Substitutions in a minibinder against a Microbacteriaceae (S)-ureidoglycine aminohydrolase cupin domain-containing protein

Target sequence: MAIVCRTGNVTRADQTETPLELPLADPLGADIATTYLEVFSGKASSLDVGIWETDPGRSRWEFTDSGEVIYVISGRMTVTEDGKDAQQIEPGDLVIFPVGWKGFWEVTEPLKKVYVIFE

Starting binder, 92 residues: SYEPLSMDELLAEIREAGAELASYAPDPELADDLREAVGEIVGADSPADFKEHARRFRRAFRRAARGASGMPKELRRRLADLILNVNDQLNQ

The two are predicted to dock like this:
């Protein structure tokens, strides 16, 4: 049976609150509040799919053992891979962080995304 | 940077730090999945066996850590170093 998530109906009150902290990411200034809702977790397929929202802030991300596909529903950020130019990310963008991507996220407007974490 | 561990040190750290993380997991199913993954990887009897179990361990670890709350800063640093050491072994 298909799993349907009406992403426009998901608010932060529907999500689990968790600060952005190691071991997942390293906030580089003030604390960053985030929330997530796991919609699907495939044990055999090694996929995690859900909704994630974050307050603005700058953080270090290293995708050393998994990658992440995102679709940005709202908000804005700049992502800067080590040694590379910054990339602007806007609502409606599909973004792929392949395994091995290391760099910085700078969220400038509160951001909401669909995520798919894959191995 | 992080402190590299020998294989014996890494297995001990997986057992000890993995158990601590499981106690902070957001629900019993995630804690049980992590505990099972810890048991499998610490029981590995070859490098290939270790690599096979390490992928499951990393996923169970990530899921438990994502929802965890109330962990001391020192434990969070220790867990971050642990996963980097596991990744190093997978890249050998």

The site spanned strands and loops of the target. It included acidic residues (E21, E38, D48, D65, E119), a nonpolar loop segment (L22, P23, L24) and the strand residues Y36, W52, Y115 and I117. The starting binder met this surface with helices 3 and 4. All structures and effects described here came from structure prediction, and no binding was measured.

1. The first mutant combined R59→N and R63→H in helix 3. Both arginines had formed salt bridges with target D48 and hydrogen bonds to target S41, and R63 had also paired with target E38. Predicted call: far worse than the starting design. No reliable binding pose emerged. Shorter, largely neutral side chains probably served this acidic patch poorly, although the two effects could not be separated.

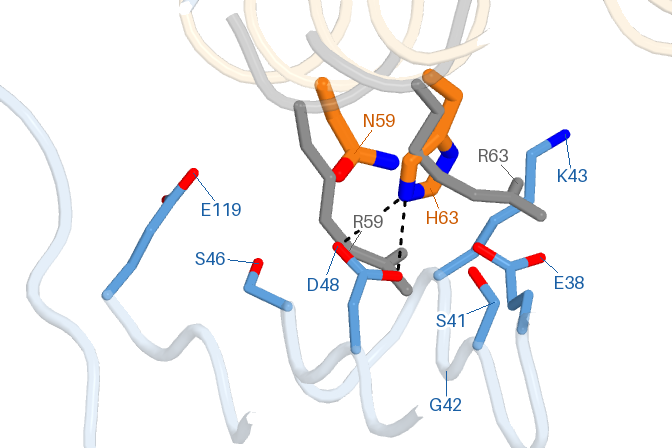
R59→N and R63→H near target E38, S41 and D48, with old side chains gray, new ones orange and target residues blue. Only one of the repeated predictions is pictured each time, with dashes for its possible hydrogen bonds; a bond that most other predictions lack is treated as absent in the text.

2. R58→Y and R66→L also lay in helix 3. R58 had paired with target D65, while R66 had rested against target L24, Y36 and Y115 and hydrogen-bonded to Y115. This variant was expected to bind far more weakly than the starting design. It could not be placed with confidence, perhaps because two positive charges had been withdrawn from an acidic site.

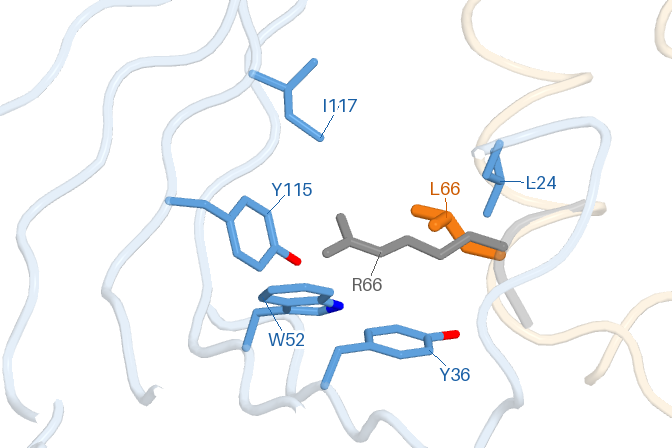
R66→L, laid onto the earlier design's pose, near target L24, Y36 and Y115.

3. R59→N was next paired with F61→Y in helix 3. R59 had engaged target S41, D48 and the backbone of G42 and L47, and F61 had lain against target P23. The variant was predicted to bind about as well as the starting design, which was retained. The binder adopted a different pose, in which N59 had no lasting contact and Y61 touched target L22 and hydrogen-bonded to its backbone. The tie therefore did not show that R59 was dispensable in the original pose.

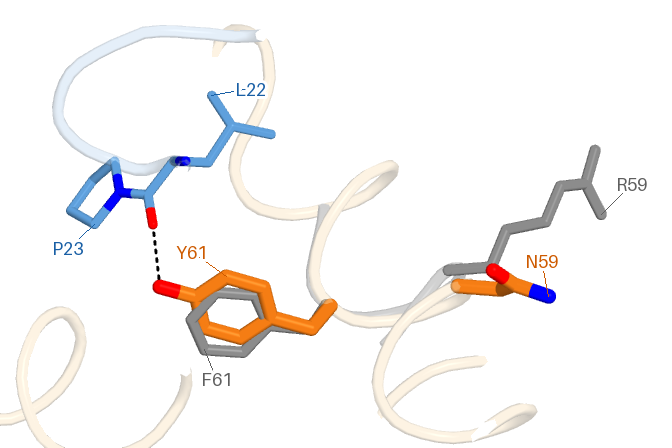
R59→N and F61→Y with target L22 and P23, the old binder laid onto the new pose.

4. F61→W and R66→Y replaced residues that had touched target P23 and the target's L24, Y36 and Y115 cluster, respectively. Predicted call: worse than the starting design. Y66 lay against target T18, L24 and Y36 and hydrogen-bonded to T34 and W52. However, binder W61 and A65 no longer held target P23, and binder R62 lost its salt bridge to target E119. The bulky rings may have displaced the helix.

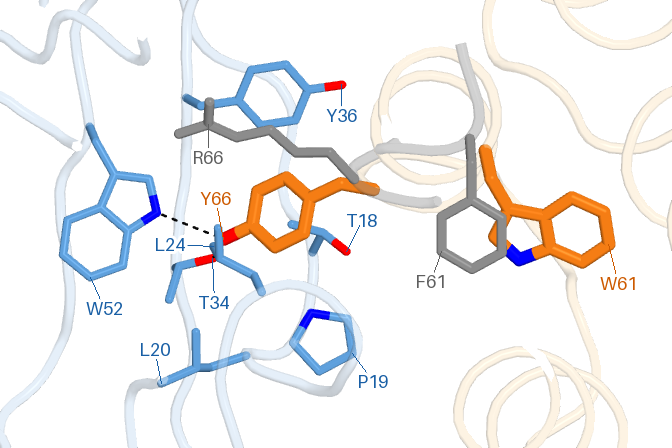
R66→Y and F61→W with target T18, L24, T34, Y36 and W52.

5. R76→M and R77→Y altered helix 4. R76 had paired with target E21 and hydrogen-bonded to the L22 backbone, whereas R77 had only grazed target L22 and D26. The variant was expected to show much weaker binding than the starting design. No dependable pose was found. Methionine could make neither polar interaction of R76, a plausible cause, though R77→Y may have contributed.

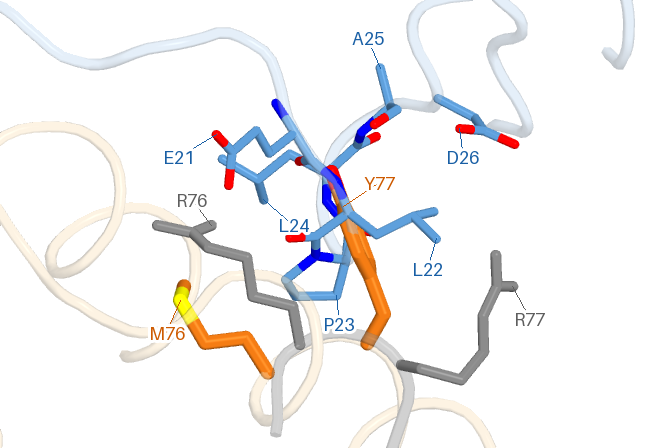
R76→M and R77→Y, laid onto the earlier design's pose, near target E21, L22 and D26.

6. F61→L and R66→E changed the ring against target P23 and the arginine against target L24, Y36 and Y115. The variant was predicted to bind far less avidly than the starting design, and its placement was uncertain. A carboxylate probably suited neither these largely nonpolar neighbors nor the acidic surroundings, but the leucine's share was unknown.

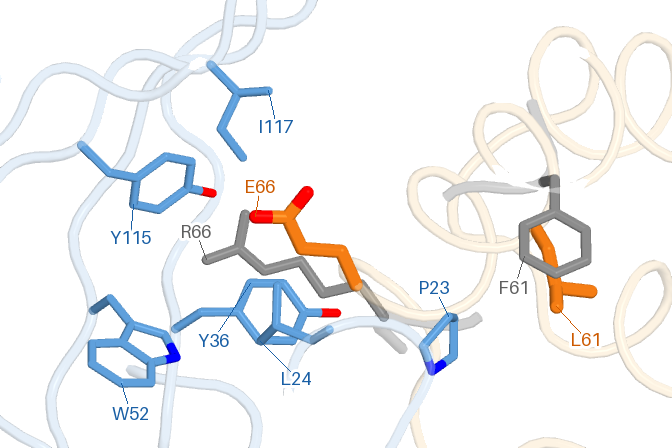
R66→E and F61→L near target P23, L24, Y36 and Y115.

7. R66→I, at the contact with target Y36 and Y115, was combined with A80→L in helix 4, where alanine had sat against target L22 and P23. Predicted call: far worse than the starting design. No convincing complex resulted. Isoleucine branches close to the backbone and may have fitted poorly in the helix, or leucine may have crowded the target loop.

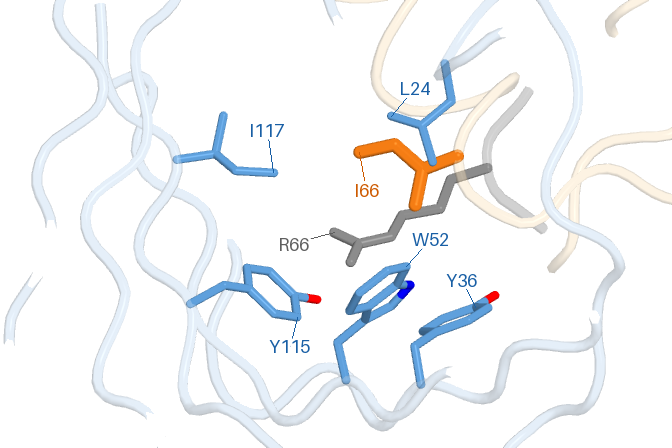
R66→I near target L24, Y36, W52 and Y115.

8. R59→Y and R66→I replaced one arginine paired with target D48 and another hydrogen-bonded to target Y115. This variant was predicted to show far weaker binding than the starting design. The pose was again unresolved. Its sharing R66→I with the previous mutant cast suspicion on isoleucine without isolating it.

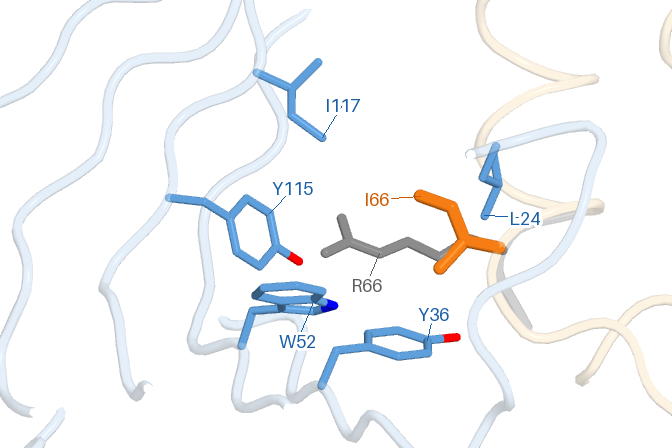
R66→I, laid onto the earlier design's pose, near target L24, Y36 and Y115.

9. P26→K changed a loop residue with no stable target contact, and R66→M changed the arginine against target L24, Y36 and Y115. The variant was predicted to bind more avidly than the starting design, and both substitutions were carried forward. K26 hydrogen-bonded to the backbone of target E17. M66 preserved the packing against target Y36 and Y115 and a backbone hydrogen bond to T18, and binder R58 gained a salt bridge to target E119. Flexible, unbranched methionine may have mimicked the nonpolar stem of arginine, although the gain could have come from either substitution.

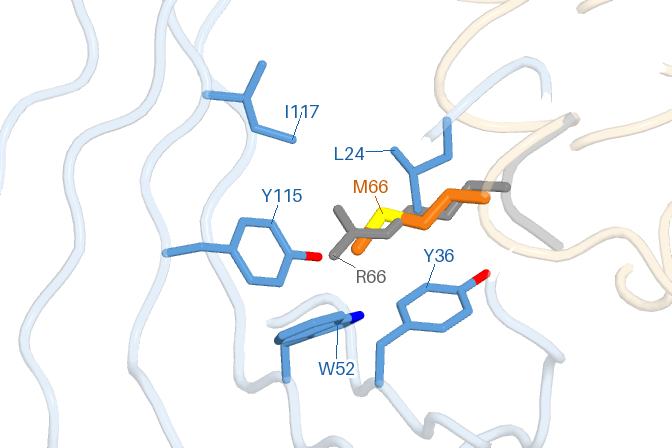
R66→M near target L24, Y36 and Y115.

10. R58→N and R59→Y replaced arginines paired with target D65 and E119, and with target D48, respectively. Predicted call: worse than the best design so far. N58 hydrogen-bonded to target D65, and Y59 kept the bonds to the target backbone at G42 and L47. Both positions lost their salt bridges, however, and binder R63 also let go of target D48. Neutral hydrogen bonds apparently did not make up for the lost charge pairing.

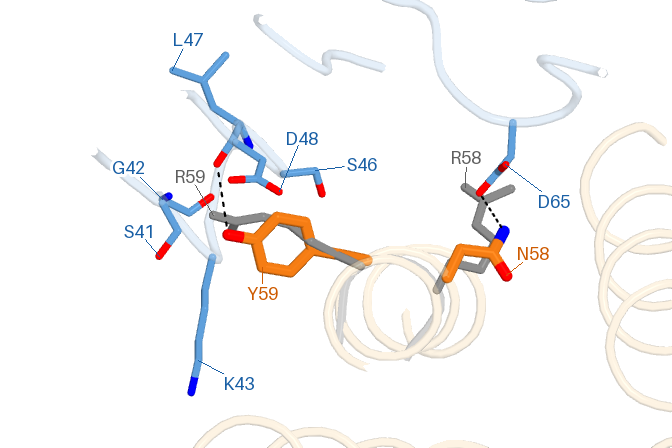
R59→Y and R58→N near target G42, L47, D48 and D65.

11. S69→N altered a loop residue resting on target P19, and R76→I altered the arginine that lay along target E21 and L22 and paired with E21. Binding was expected to be far weaker than for the best design so far. No trustworthy pose was obtained. As in mutant 5, loss of the E21 salt bridge was a reasonable explanation, but R76 had not been changed alone.

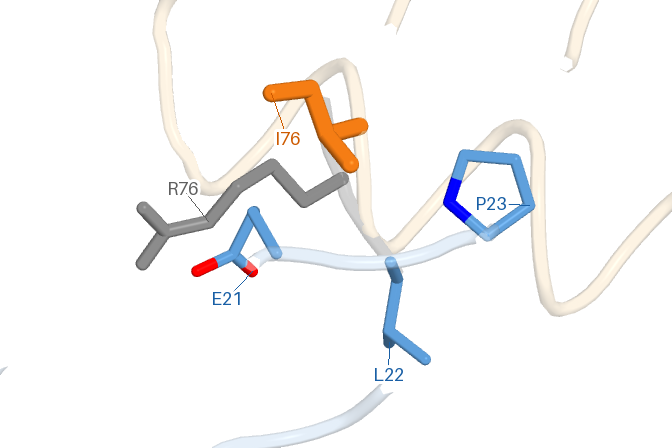
R76→I near target E21, L22 and P23.

12. F61→Y, at the contact with target P23, was combined with R63→M, where arginine had engaged target E38, S41 and D48. The variant was predicted to bind far less avidly than the best design so far, and it had no well-defined pose. Because F61→Y had been tolerated in mutant 3, albeit in another pose, loss of R63 seemed the likelier cause.

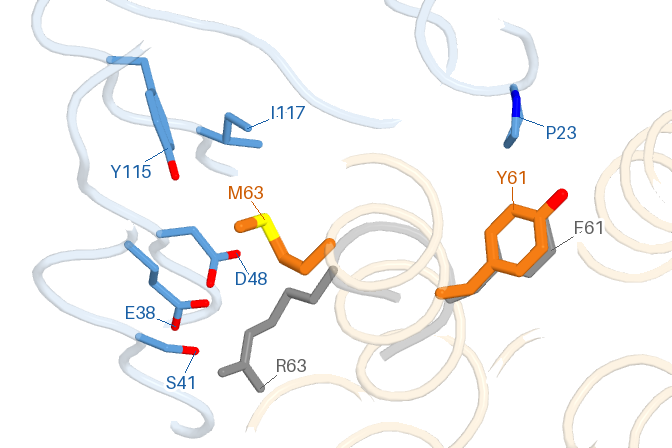
R63→M and F61→Y near target P23, E38, S41 and D48.

13. L30→K in helix 2 and I83→R in helix 4 replaced nonpolar residues that had only brushed target Y36 and D65, respectively. Predicted call: better than the best design so far, and both were carried forward. K30 hydrogen-bonded to target Y36 and paired with E38. R83 hydrogen-bonded to the backbone of target P23 and paired with D65, while binder R58 gave up both its salt bridges. Long cationic side chains probably made use of nearby carboxylates that the nonpolar ones could not, though neither substitution was tested separately.

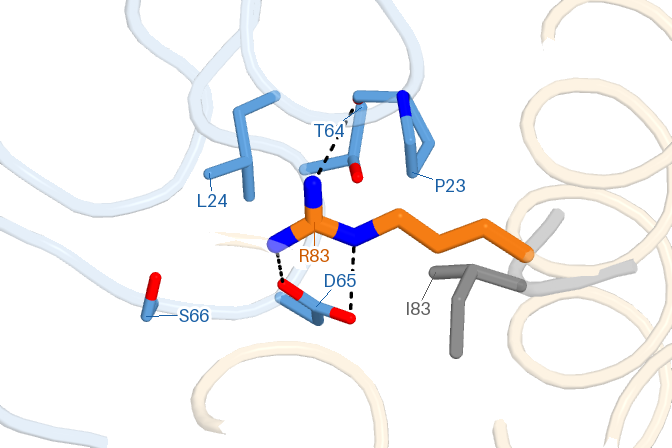
I83→R near target P23, T64 and D65.

14. Y24→H changed a helix 1 residue with no persistent target contact, and R58→N changed an arginine that now merely leaned on target D65. The variant was expected to bind on par with the best design so far, and it was not adopted. H24 likewise made no lasting contact, and N58 still touched target D65. With binder R83 paired to that aspartate, the charge at position 58 appeared unnecessary.

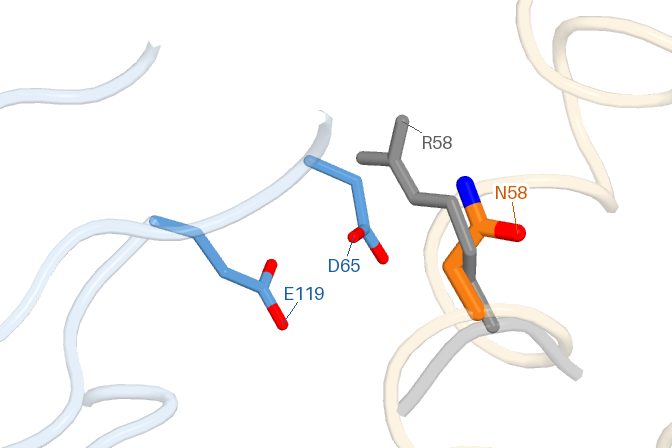
R58→N near target D65 and E119.

15. R55→K altered a helix 3 residue in marginal contact with target E119, and R83→V replaced the partner of target P23 and D65. The variant was predicted to bind less avidly than the best design so far. K55 made no stable contact, and V83 scarcely reached target T64 and D65. Binder R58 resumed pairing with D65, but binder K30 lost its hydrogen bond to target Y36. Shortening and neutralizing position 83 probably mattered more than the conservative change at 55.

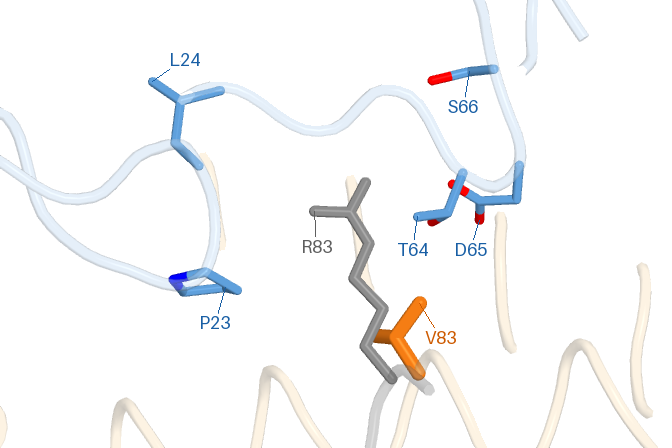
R83→V near target P23, T64 and D65.

16. R83→S and L84→V changed adjacent helix 4 residues, the first bonded to target P23 and D65 and the second just reaching target T64. Predicted call: worse than the best design so far. Neither new residue held a target contact. Binder R58 again paired with target D65 without apparently compensating, which strengthened the case for arginine at 83.

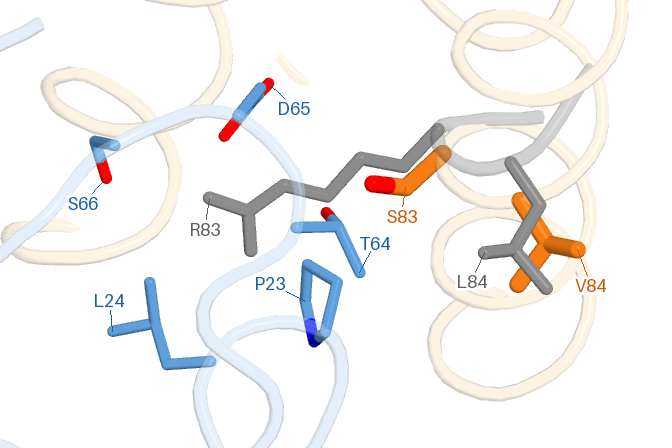
R83→S and L84→V near target P23, T64 and D65.

17. R55→V and R58→M replaced arginines that had skimmed target E119 and rested on target D65, respectively. Binding was expected to be on par with the best design so far, which was retained. V55 and M58 made much the same contacts, although binder K30 and R59 lost some hydrogen bonds and binder E36 gained a salt bridge to target K43. Neither of the replaced charges seemed essential in this background.

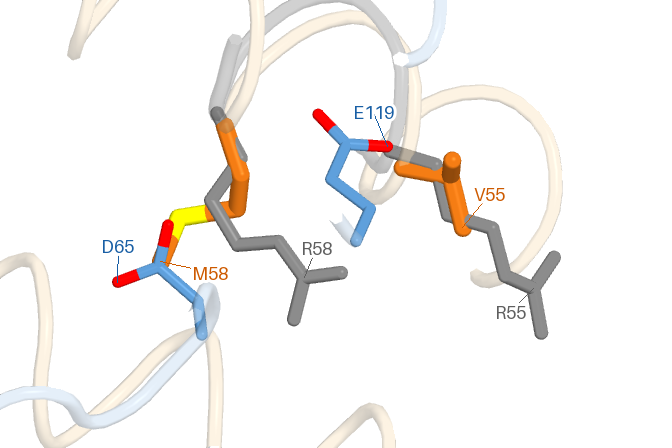
R58→M and R55→V near target D65 and E119.

The best design overall was mutant 13, carrying P26→K, L30→K, R66→M and I83→R. It was predicted to be a far better binder than the starting design, with a confidently modelled interface.

Final sequence: SYEPLSMDELLAEIREAGAELASYAKDPEKADDLREAVGEIVGADSPADFKEHARRFRRAFRRAAMGASGMPKELRRRLADLRLNVNDQLNQ

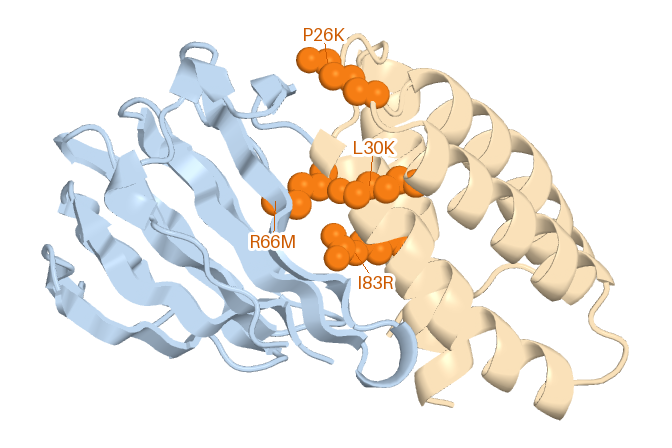
The final complex, with the target pale blue, the binder pale orange and side chains that differ from the start as orange spheres.

The predictions favored long cationic side chains that reached the target's carboxylates. In helix 3, binder R59, R62 and R63 converged on target D48, with R62 also reaching E119 and R63 reaching E38. Binder K30, R76 and R83 paired with target E38, E21 and D65, respectively, and binder K26 bonded to the target backbone at E17. Nonpolar contacts completed the interface: binder F61, A65, L79 and A80 surrounded target P23, and the flexible, unbranched M66 lay against target L24, Y36 and Y115.

The predictions disfavored mutants that removed arginine from binder positions 63, 76 or 83, or from 59 in the original pose. They also disfavored those with a branched, aromatic or acidic residue at 66, and possibly extra bulk at 80. Positions 55 and 58 tolerated neutral residues once R83 was present, which suggested that the placement of positive charge mattered more than its total. Because every mutant carried two substitutions, these preferences for individual positions remained inferences.